# Design review: a minibinder against 2Fe-2S ferredoxin

The target is a 2Fe-2S ferredoxin.

Target sequence: MSIEVTFIEADGRKITGQATAGQSLMRAAQELGVTGILAECGGMCACSTCHCYISAEWSARLDPLDDMEDGMLELAYDRTGESRLSCQITVTPELDGLIARLPERQA

Starting binder sequence: DDEEFFREVVELAETSEDPKTRRDAYFYITIHEELERAFRNGTLSRRVIRKLLRLYRRLKRELREILNQ

Folding the sequences together gives this model.
């Protein structure tokens, strides 16, 4: 099952496409050709380089930030209260229309 | 010893059928490498190092329990 997701690059460019339920948001970004997530490691999510921003409205529909992800976000570039690691977000049907903004760079 | 443990964790990250175990193993490896870099280069604050060490020790304990089962 697929949902629509939109990634907004730091320069404002938008990439909208389909993401498969059950995959990570990072994988969806890779499949759509998003360049603001470095997702370089084929099977090895070095998660500090998959940083994205999720609005409070959307974050209410995600699993809560846990202390492991919180600790890894200390390594992220330009962490804010909207920061999440896209490798830790699983695509679900409830996220149809999800918007993720990307930082200017990754750590 | 710690080097052998690290190799076992790398193998868990590659082969475990449990997604949580694979993810925890990857986090352990990542934190290990970042702490080593920080100790070498002095690039992280004391506060961040303490937070990462706490997570590192917890992951080590949990992964060791898995490997001993």
């Amino acid at each position: 099952m697929s949902i629509e997701v939109t990634f907004i690059e730091a320069d404002g460019r938008k990439i909208t496409g389909q993401a498969t339920a059950g995959q990570s948001l990072m994988r969806a970004a890779q499949e759509l050709g998003v360049t603001g997530i470095l997702a370089e490691c084929g099977g090895m999510c070095a998660c500090s380089t998959c940083h994205c921003y999720i609005s409070a409205e959307w974050s209410a529909r995600l699993d809560p930030l846990d202390d492991m992800e919180d600790g890894m976000l200390e390594l992220a570039y330009d962490r804010t209260g909207e920061s999440r690691l896209s490798c830790q977000i699983t695509v679900t049907p409830e996220l149809d229309g999800l918007i993720a903004r990307l930082p200017e760079r990754q750590a | 010893d710690d080097e052998e443990f690290f190799r076992e964790v790398v193998e868990l990250a590659e082969t475990s059928e449990d997604p949580k175990t694979r993810r925890d193993a990857y986090f352990y490896i990542t934190i290990h490498e970042e702490l080593e870099r920080a100790f070498r280069n002095g690039t992280l604050s004391r506060r961040v190092i303490r937070k990462l060490l706490r997570l590192y020790r917890r992951l080590k304990r949990e992964l060791r329990e898995i490997l001993n089962q």

All structures here are computer models, and every effect on binding is predicted from them rather than measured.

## Variant 1

Should the binder mutations phenylalanine 27 to tyrosine and leucine 52 to serine be adopted, the target is predicted to be held more weakly. In the starting design, Phe27 on helix 2 rests against target Cys47, Met68 and Met72, while Leu52 on helix 3 grazes target Gly71 and Leu75. The variant cannot be placed reliably. Either new hydroxyl may be unwelcome on this nonpolar surface, and the starting design remains the baseline.

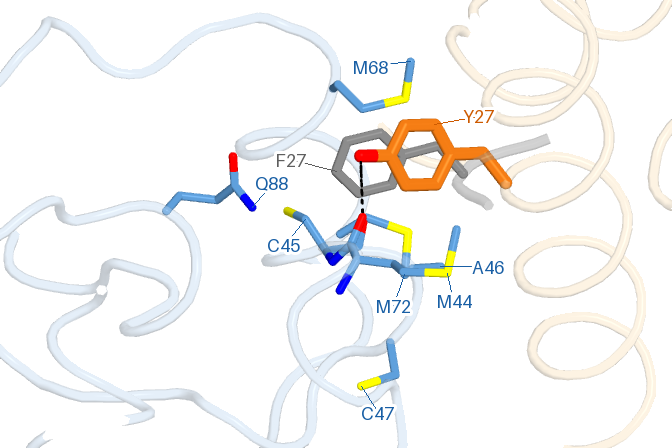
Phenylalanine 27 to tyrosine, with the old side chain gray, the new one orange, and target residues including Cys47, Met68 and Met72 blue. Only one of the repeated predictions is pictured each time, with dashes for its possible hydrogen bonds; only those that persist from model to model count as bonds in the text.

## Variant 2

Flag on arginine 23 to tyrosine with leucine 52 to arginine: a large predicted affinity loss. Binder Arg23, on helix 2, only brushes target Gln88 in the baseline, and binder Leu52 is also lightly engaged. No dependable pose emerges. A long, charged side chain beside target Leu75 could be costly, but the two mutations cannot be separated.

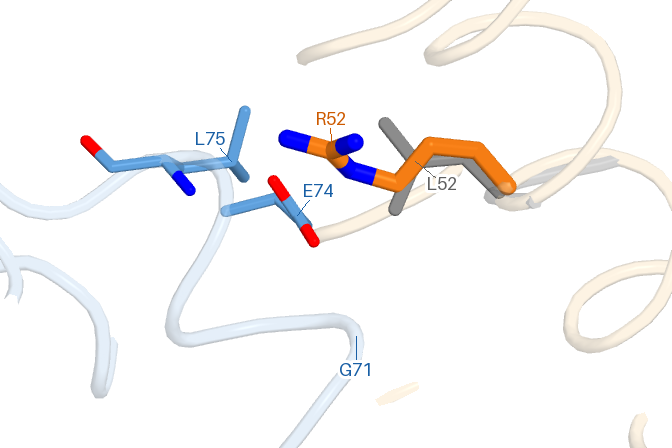
Leucine 52 to arginine, overlaid on the baseline pose beside target Gly71, Glu74 and Leu75.

## Variant 3

As I read the predictions, arginine 23 to tryptophan with isoleucine 31 to lysine is a large loss for binding. Binder Ile31, on helix 2, lies against target Met72 in the baseline. Lysine would bring a charge into that hydrophobic contact, and tryptophan would add bulk near target Gln88. The variant's placement is too uncertain to confirm either explanation.

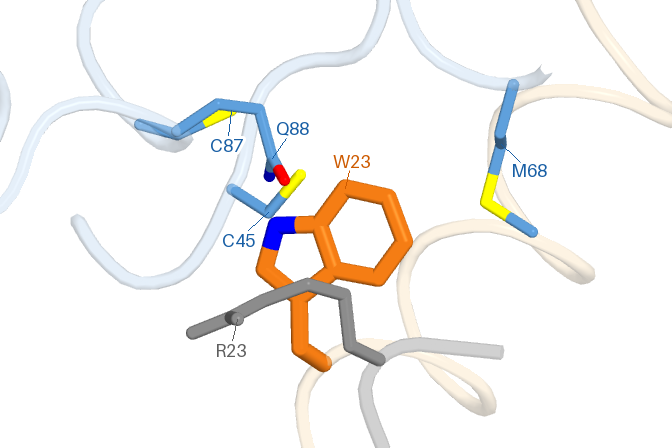
Arginine 23 to tryptophan, near target Cys45, Met68, Cys87 and Gln88.

## Variant 4

Should glutamate 33 to isoleucine be adopted, the target is expected to be held about as tightly. Binder Glu33, on helix 2, has no lasting target contact, and isoleucine only skims target Cys45. Elsewhere, binder Arg23 gains a salt bridge to target Asp66 and binder Leu52 settles against target Leu75. These contacts bring no clear benefit, and the mutation is not carried forward.

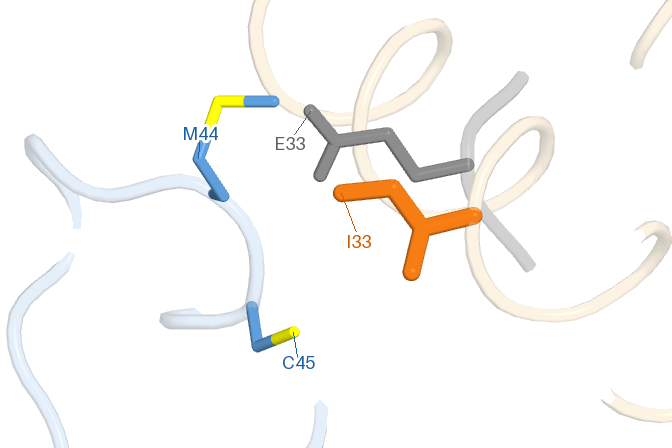
Glutamate 33 to isoleucine, beside target Met44 and Cys45.

## Variant 5

Flag on isoleucine 31 to glutamate, lysine 51 to threonine and leucine 55 to phenylalanine: a large drop in computed affinity. On the baseline's helix 3, Lys51 forms salt bridges with target Asp70 and Glu74, and Leu55 fits against target Asp67, Met68 and Gly71. The variant yields no trustworthy pose. Lost charge pairing, crowding by the new ring and an acid beside target Met72 are all plausible causes.

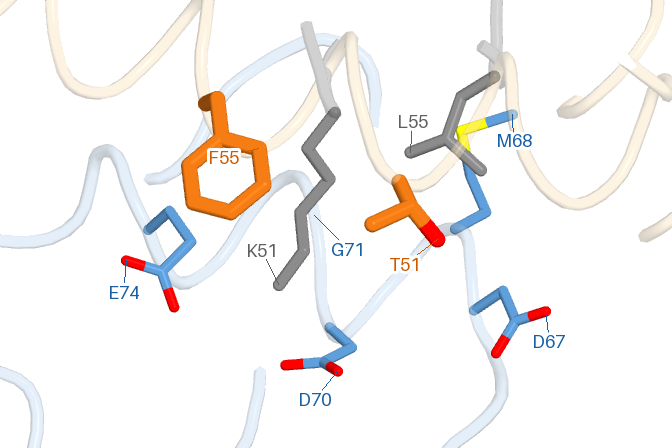
Lysine 51 to threonine and leucine 55 to phenylalanine, with target Asp67, Met68, Asp70, Gly71 and Glu74.

## Variant 6

The way I see it, phenylalanine 27 to tryptophan, valine 48 to phenylalanine and leucine 59 to valine add up to a predicted loss for binding. In the baseline, Val48 on helix 3 meets target Glu74, while binder Phe27 and Leu59 share target Met68. Enlarging two side chains and shortening a third may spoil the fit, though the model leaves the new arrangement unresolved.

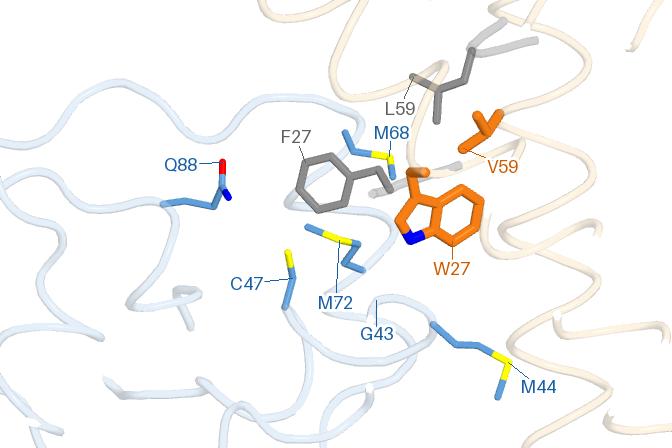
Phenylalanine 27 to tryptophan and leucine 59 to valine, with target residues including Cys47, Met68 and Met72.

## Variant 7

Should isoleucine 31 to phenylalanine be adopted, the target is predicted to be held far more tightly. The ring keeps the contact with target Met72 and extends onto Gly71 beside it. Glycine has no side chain, so it probably leaves a hollow on the target helix that a flat ring covers better than a branched isoleucine.

Binder Arg23 also gains a salt bridge to target Asp66, while binder Phe27 and Leu52 pick up packing against target Glu69 and Leu75, respectively. The Arg23 and Leu52 contacts appear without benefit in variant 4, which suggests that the ring itself matters more. This variant becomes the baseline.

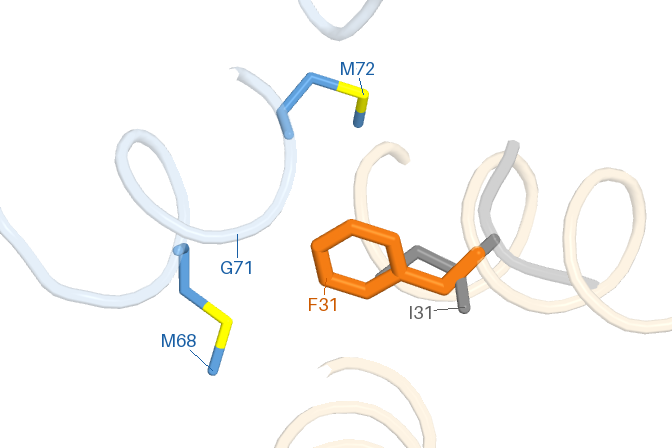
Isoleucine 31 to phenylalanine, with target Met68, Gly71 and Met72.

## Variant 8

Flag on phenylalanine 31 to histidine: a large loss of modelled affinity. Binder Phe31 covers target Gly71 and Met72, whereas the histidine variant has no convincing placement. Histidine is also flat and aromatic, but smaller and more polar, so the site seems to need hydrophobic surface as well as a ring. Phe31 stays.

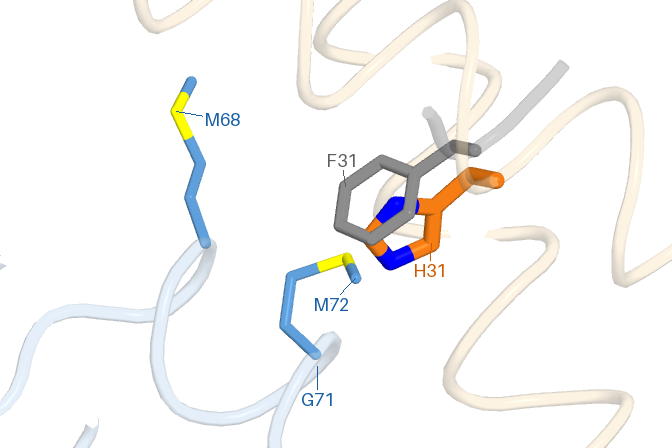
Phenylalanine 31 to histidine, with target Met68, Gly71 and Met72.

## Variant 9

As I read the predictions, glutamate 14 to arginine with tyrosine 26 to serine is a gain for binding. Binder position 14, on helix 1, makes no consistent target contact before or after. On helix 2, Tyr26 leans on target Met44, whereas serine only grazes target Met44 and Ala46.

Binder Ile29 now reaches target Met44, so removing the bulky ring may let helix 2 seat differently. The charge reversal could also help at a distance, since this face of the target is acidic. Neither mutation is tested alone, and both enter the baseline.

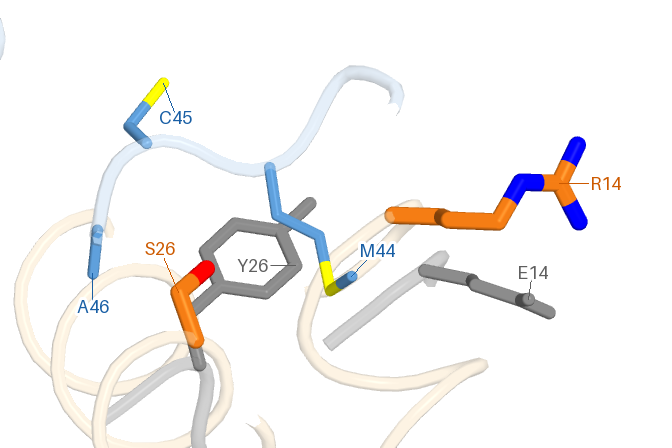
Tyrosine 26 to serine and glutamate 14 to arginine, with target Met44, Cys45 and Ala46.

## Variant 10

Should alanine 13 to leucine, phenylalanine 31 to tyrosine and leucine 55 to alanine be adopted, the target is expected to be held far more weakly. In the baseline, Ala13 on helix 1 just reaches target Met44, Phe31 covers target Gly71 and Met72, and Leu55 meets target Asp67 and Met68. With no reliable pose, the cause is open: crowding at 13, a buried hydroxyl at 31 or a cavity at 55 could each contribute.

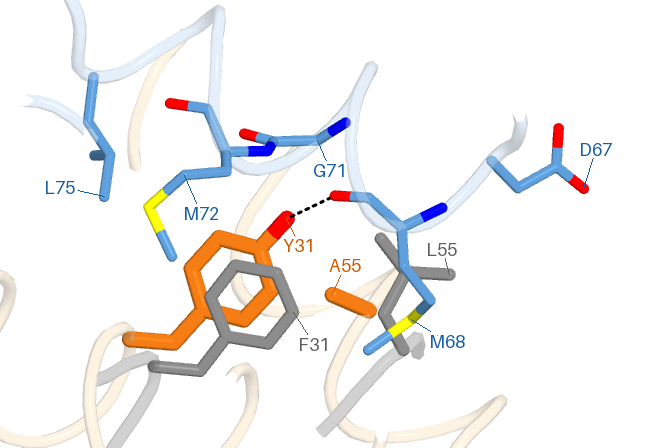
Phenylalanine 31 to tyrosine and leucine 55 to alanine, with target Asp67, Met68, Gly71, Met72 and Leu75.

## Variant 11

Flag on leucine 55 to methionine: a large predicted affinity loss. The new side chain keeps target Met68 but trades target Asp67 for Gly71. That modest shift does not readily explain so large an effect. Leucine's compact, branched shape may fit better than flexible methionine, and Leu55 is retained.

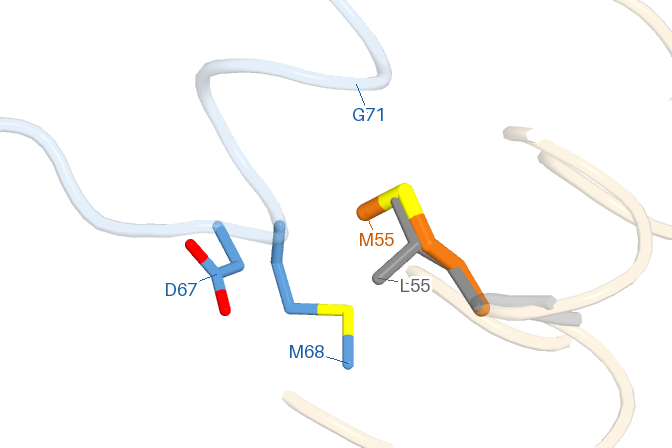
Leucine 55 to methionine, beside target Asp67, Met68 and Gly71.

## Variant 12

The way I see it, leucine 59 to isoleucine is a large loss for modelled binding. Both side chains contact target Met68 from helix 3, but the binder's pose moves. Binder Phe27 loses target Ala46, Glu69 and Gln88, while binder Arg23 gains target Cys45 and Met68, and binder Glu34 gains target Cys47. Branching closer to the backbone may force a poorer seating for which the new contacts do not compensate.

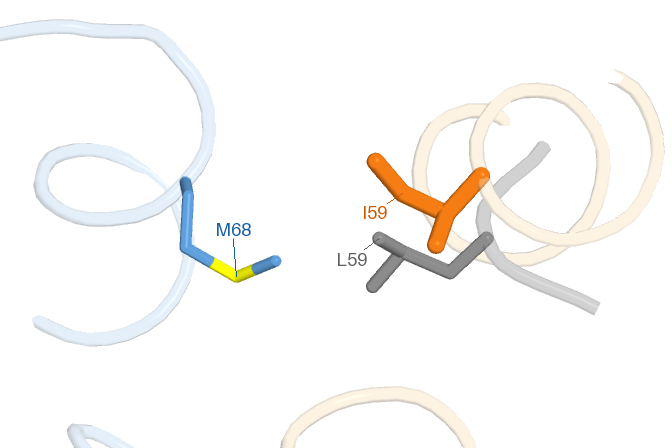
Leucine 59 to isoleucine, beside target Met68.

## Variant 13

Should phenylalanine 31 to serine and leucine 52 to phenylalanine be adopted, the target is predicted to be held far more weakly. Binder Phe31 and Leu52 converge on target Gly71 in the baseline, also touching target Met72 and Leu75, respectively. The variant's binding position is uncertain. Serine removes most of the nonpolar surface at 31, and a ring supplied from helix 3 apparently cannot replace it or causes trouble of its own.

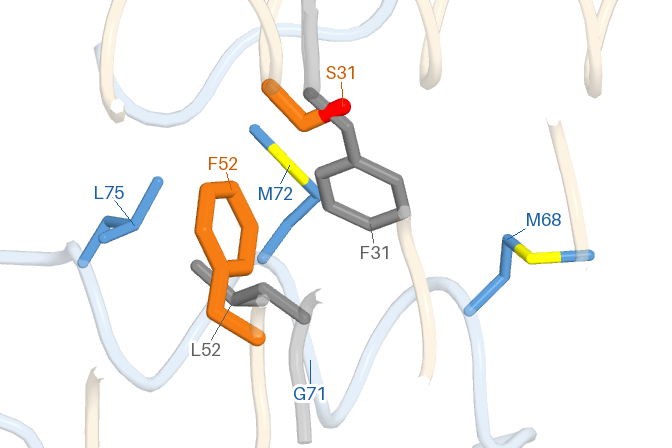
Leucine 52 to phenylalanine and phenylalanine 31 to serine, with target Met68, Gly71, Met72 and Leu75.

## Variant 14

Flag on tyrosine 28 to phenylalanine with arginine 58 to glutamate: a steep fall in predicted affinity. Binder Tyr28, on helix 2, has no stable target contact, while Arg58 on helix 3 forms a salt bridge with target Asp67. Turning that attraction into repulsion is the likelier cause, although the mutation is not isolated and the variant cannot be positioned with confidence.

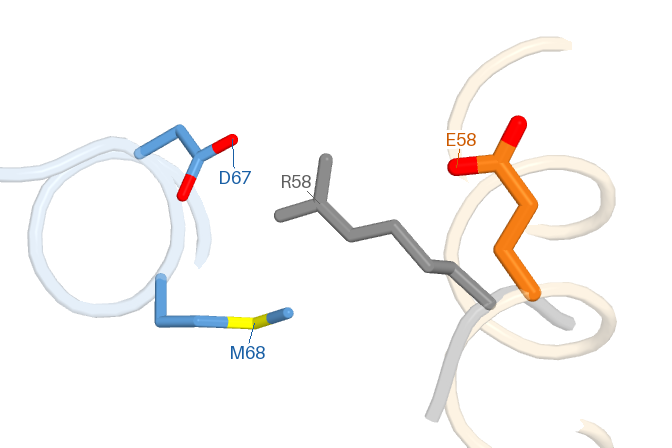
Arginine 58 to glutamate, overlaid on the baseline pose beside target Asp67 and Met68.

## Variant 15

As I read the predictions, isoleucine 29 to phenylalanine with lysine 51 to histidine is a loss for binding. Either residue at binder position 29 rests on target Met44. Binder His51, however, only brushes target Asp70, Gly71 and Glu74, and the lysine's salt bridges disappear. That probably outweighs a new contact between binder Thr30 and target Cys47, though the ring at 29 may share the blame.

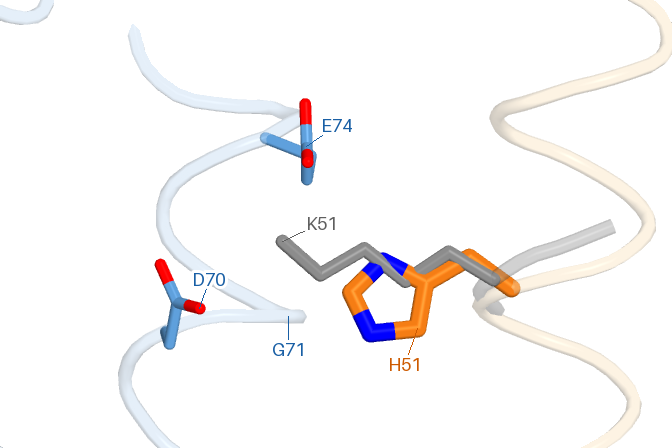
Lysine 51 to histidine, with target Asp70, Gly71 and Glu74.

## Variant 16

Should glutamate 11 to glutamine, threonine 30 to valine and isoleucine 66 to valine be adopted, the target is expected to be held more tightly. Binder positions 11 and 66, on helices 1 and 3, have no persistent target contact in either form. On helix 2, Val30 gives up threonine's hydrogen bond to the backbone of target Ala46 but stays against target Met72. Binder Ser26 now nestles against target Cys45 and hydrogen-bonds to its backbone.

A methyl in place of a hydroxyl may suit the neighboring methionine, and removing a negative charge may help too. The credit cannot be divided, and all three mutations join the baseline.

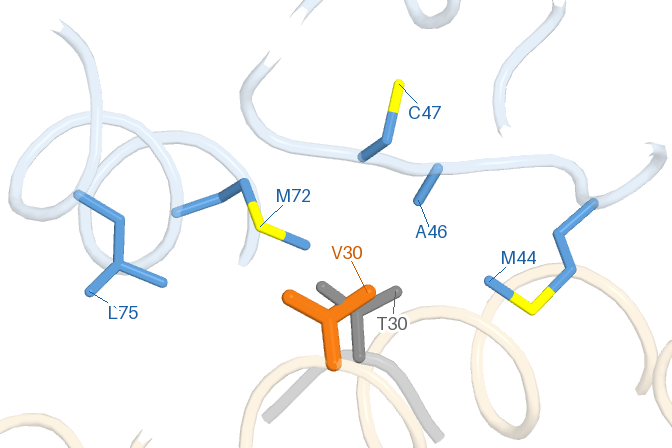
Threonine 30 to valine, with target Met44, Ala46, Cys47, Met72 and Leu75.

## Variant 17

Flag on isoleucine 29 to tryptophan with lysine 51 to glycine: a large loss of computed affinity. No credible pose is found. Glycine cannot make the lysine's salt bridges to target Asp70 and Glu74 and may loosen helix 3, while tryptophan may be too large for isoleucine's place against target Met44. Any relief from removing a positive charge near target Arg79 appears insufficient, and the baseline stands.

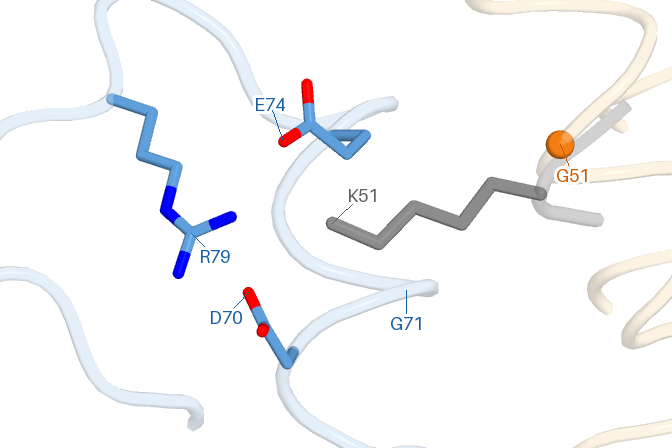
Lysine 51 to glycine, with target Asp70, Gly71, Glu74 and Arg79.

## The resulting design

Variant 16 is the best overall, with a confidently modelled interface and far better predicted binding than the start. Its new residues are Gln11, Arg14, Ser26, Val30, Phe31 and Val66.

Final binder sequence: DDEEFFREVVQLARTSEDPKTRRDASFYIVFHEELERAFRNGTLSRRVIRKLLRLYRRLKRELREVLNQ

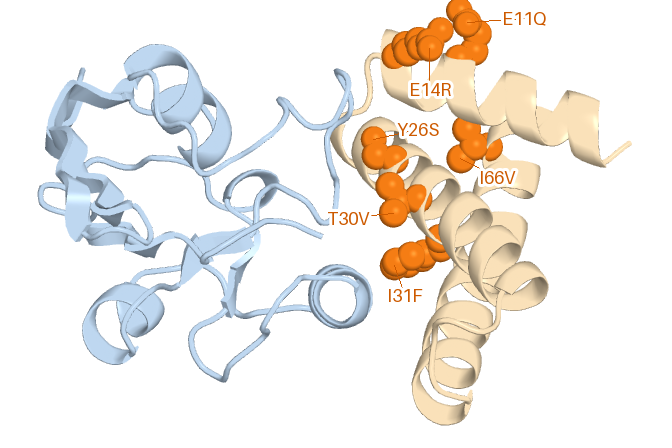
The final complex, with the target pale blue, the binder pale orange and the side chains that differ from the start as orange spheres.

## What this target wants

The predictions favor a closely fitted hydrophobic center over target Met68, Gly71, Met72 and Leu75. The clearest preferences, each backed by a single mutation, are for phenylalanine at binder position 31 and leucine at 55 and 59. Binder Phe27, Val30 and Leu52 complete this patch, though they are tested only in combinations. Beside the target loop from Met44 to Ala46, the best design uses a small, hydrogen-bonding Ser26 and a nonpolar Ile29.

Around the center, the predictions favor positive side chains facing the target's acids. Binder Arg23 pairs with target Asp66, Arg58 with target Asp67, Lys51 with target Asp70 and Glu74, and Arg47 with target Glu74.

The models argue against polar or charged residues at binder position 31, and against even the conservative choices of methionine at 55 and isoleucine at 59. Replacing binder Arg23, Phe27, Lys51, Leu52 or Arg58, or putting an aromatic ring at 29, also looks unfavorable, with less certainty because those mutations always come with others.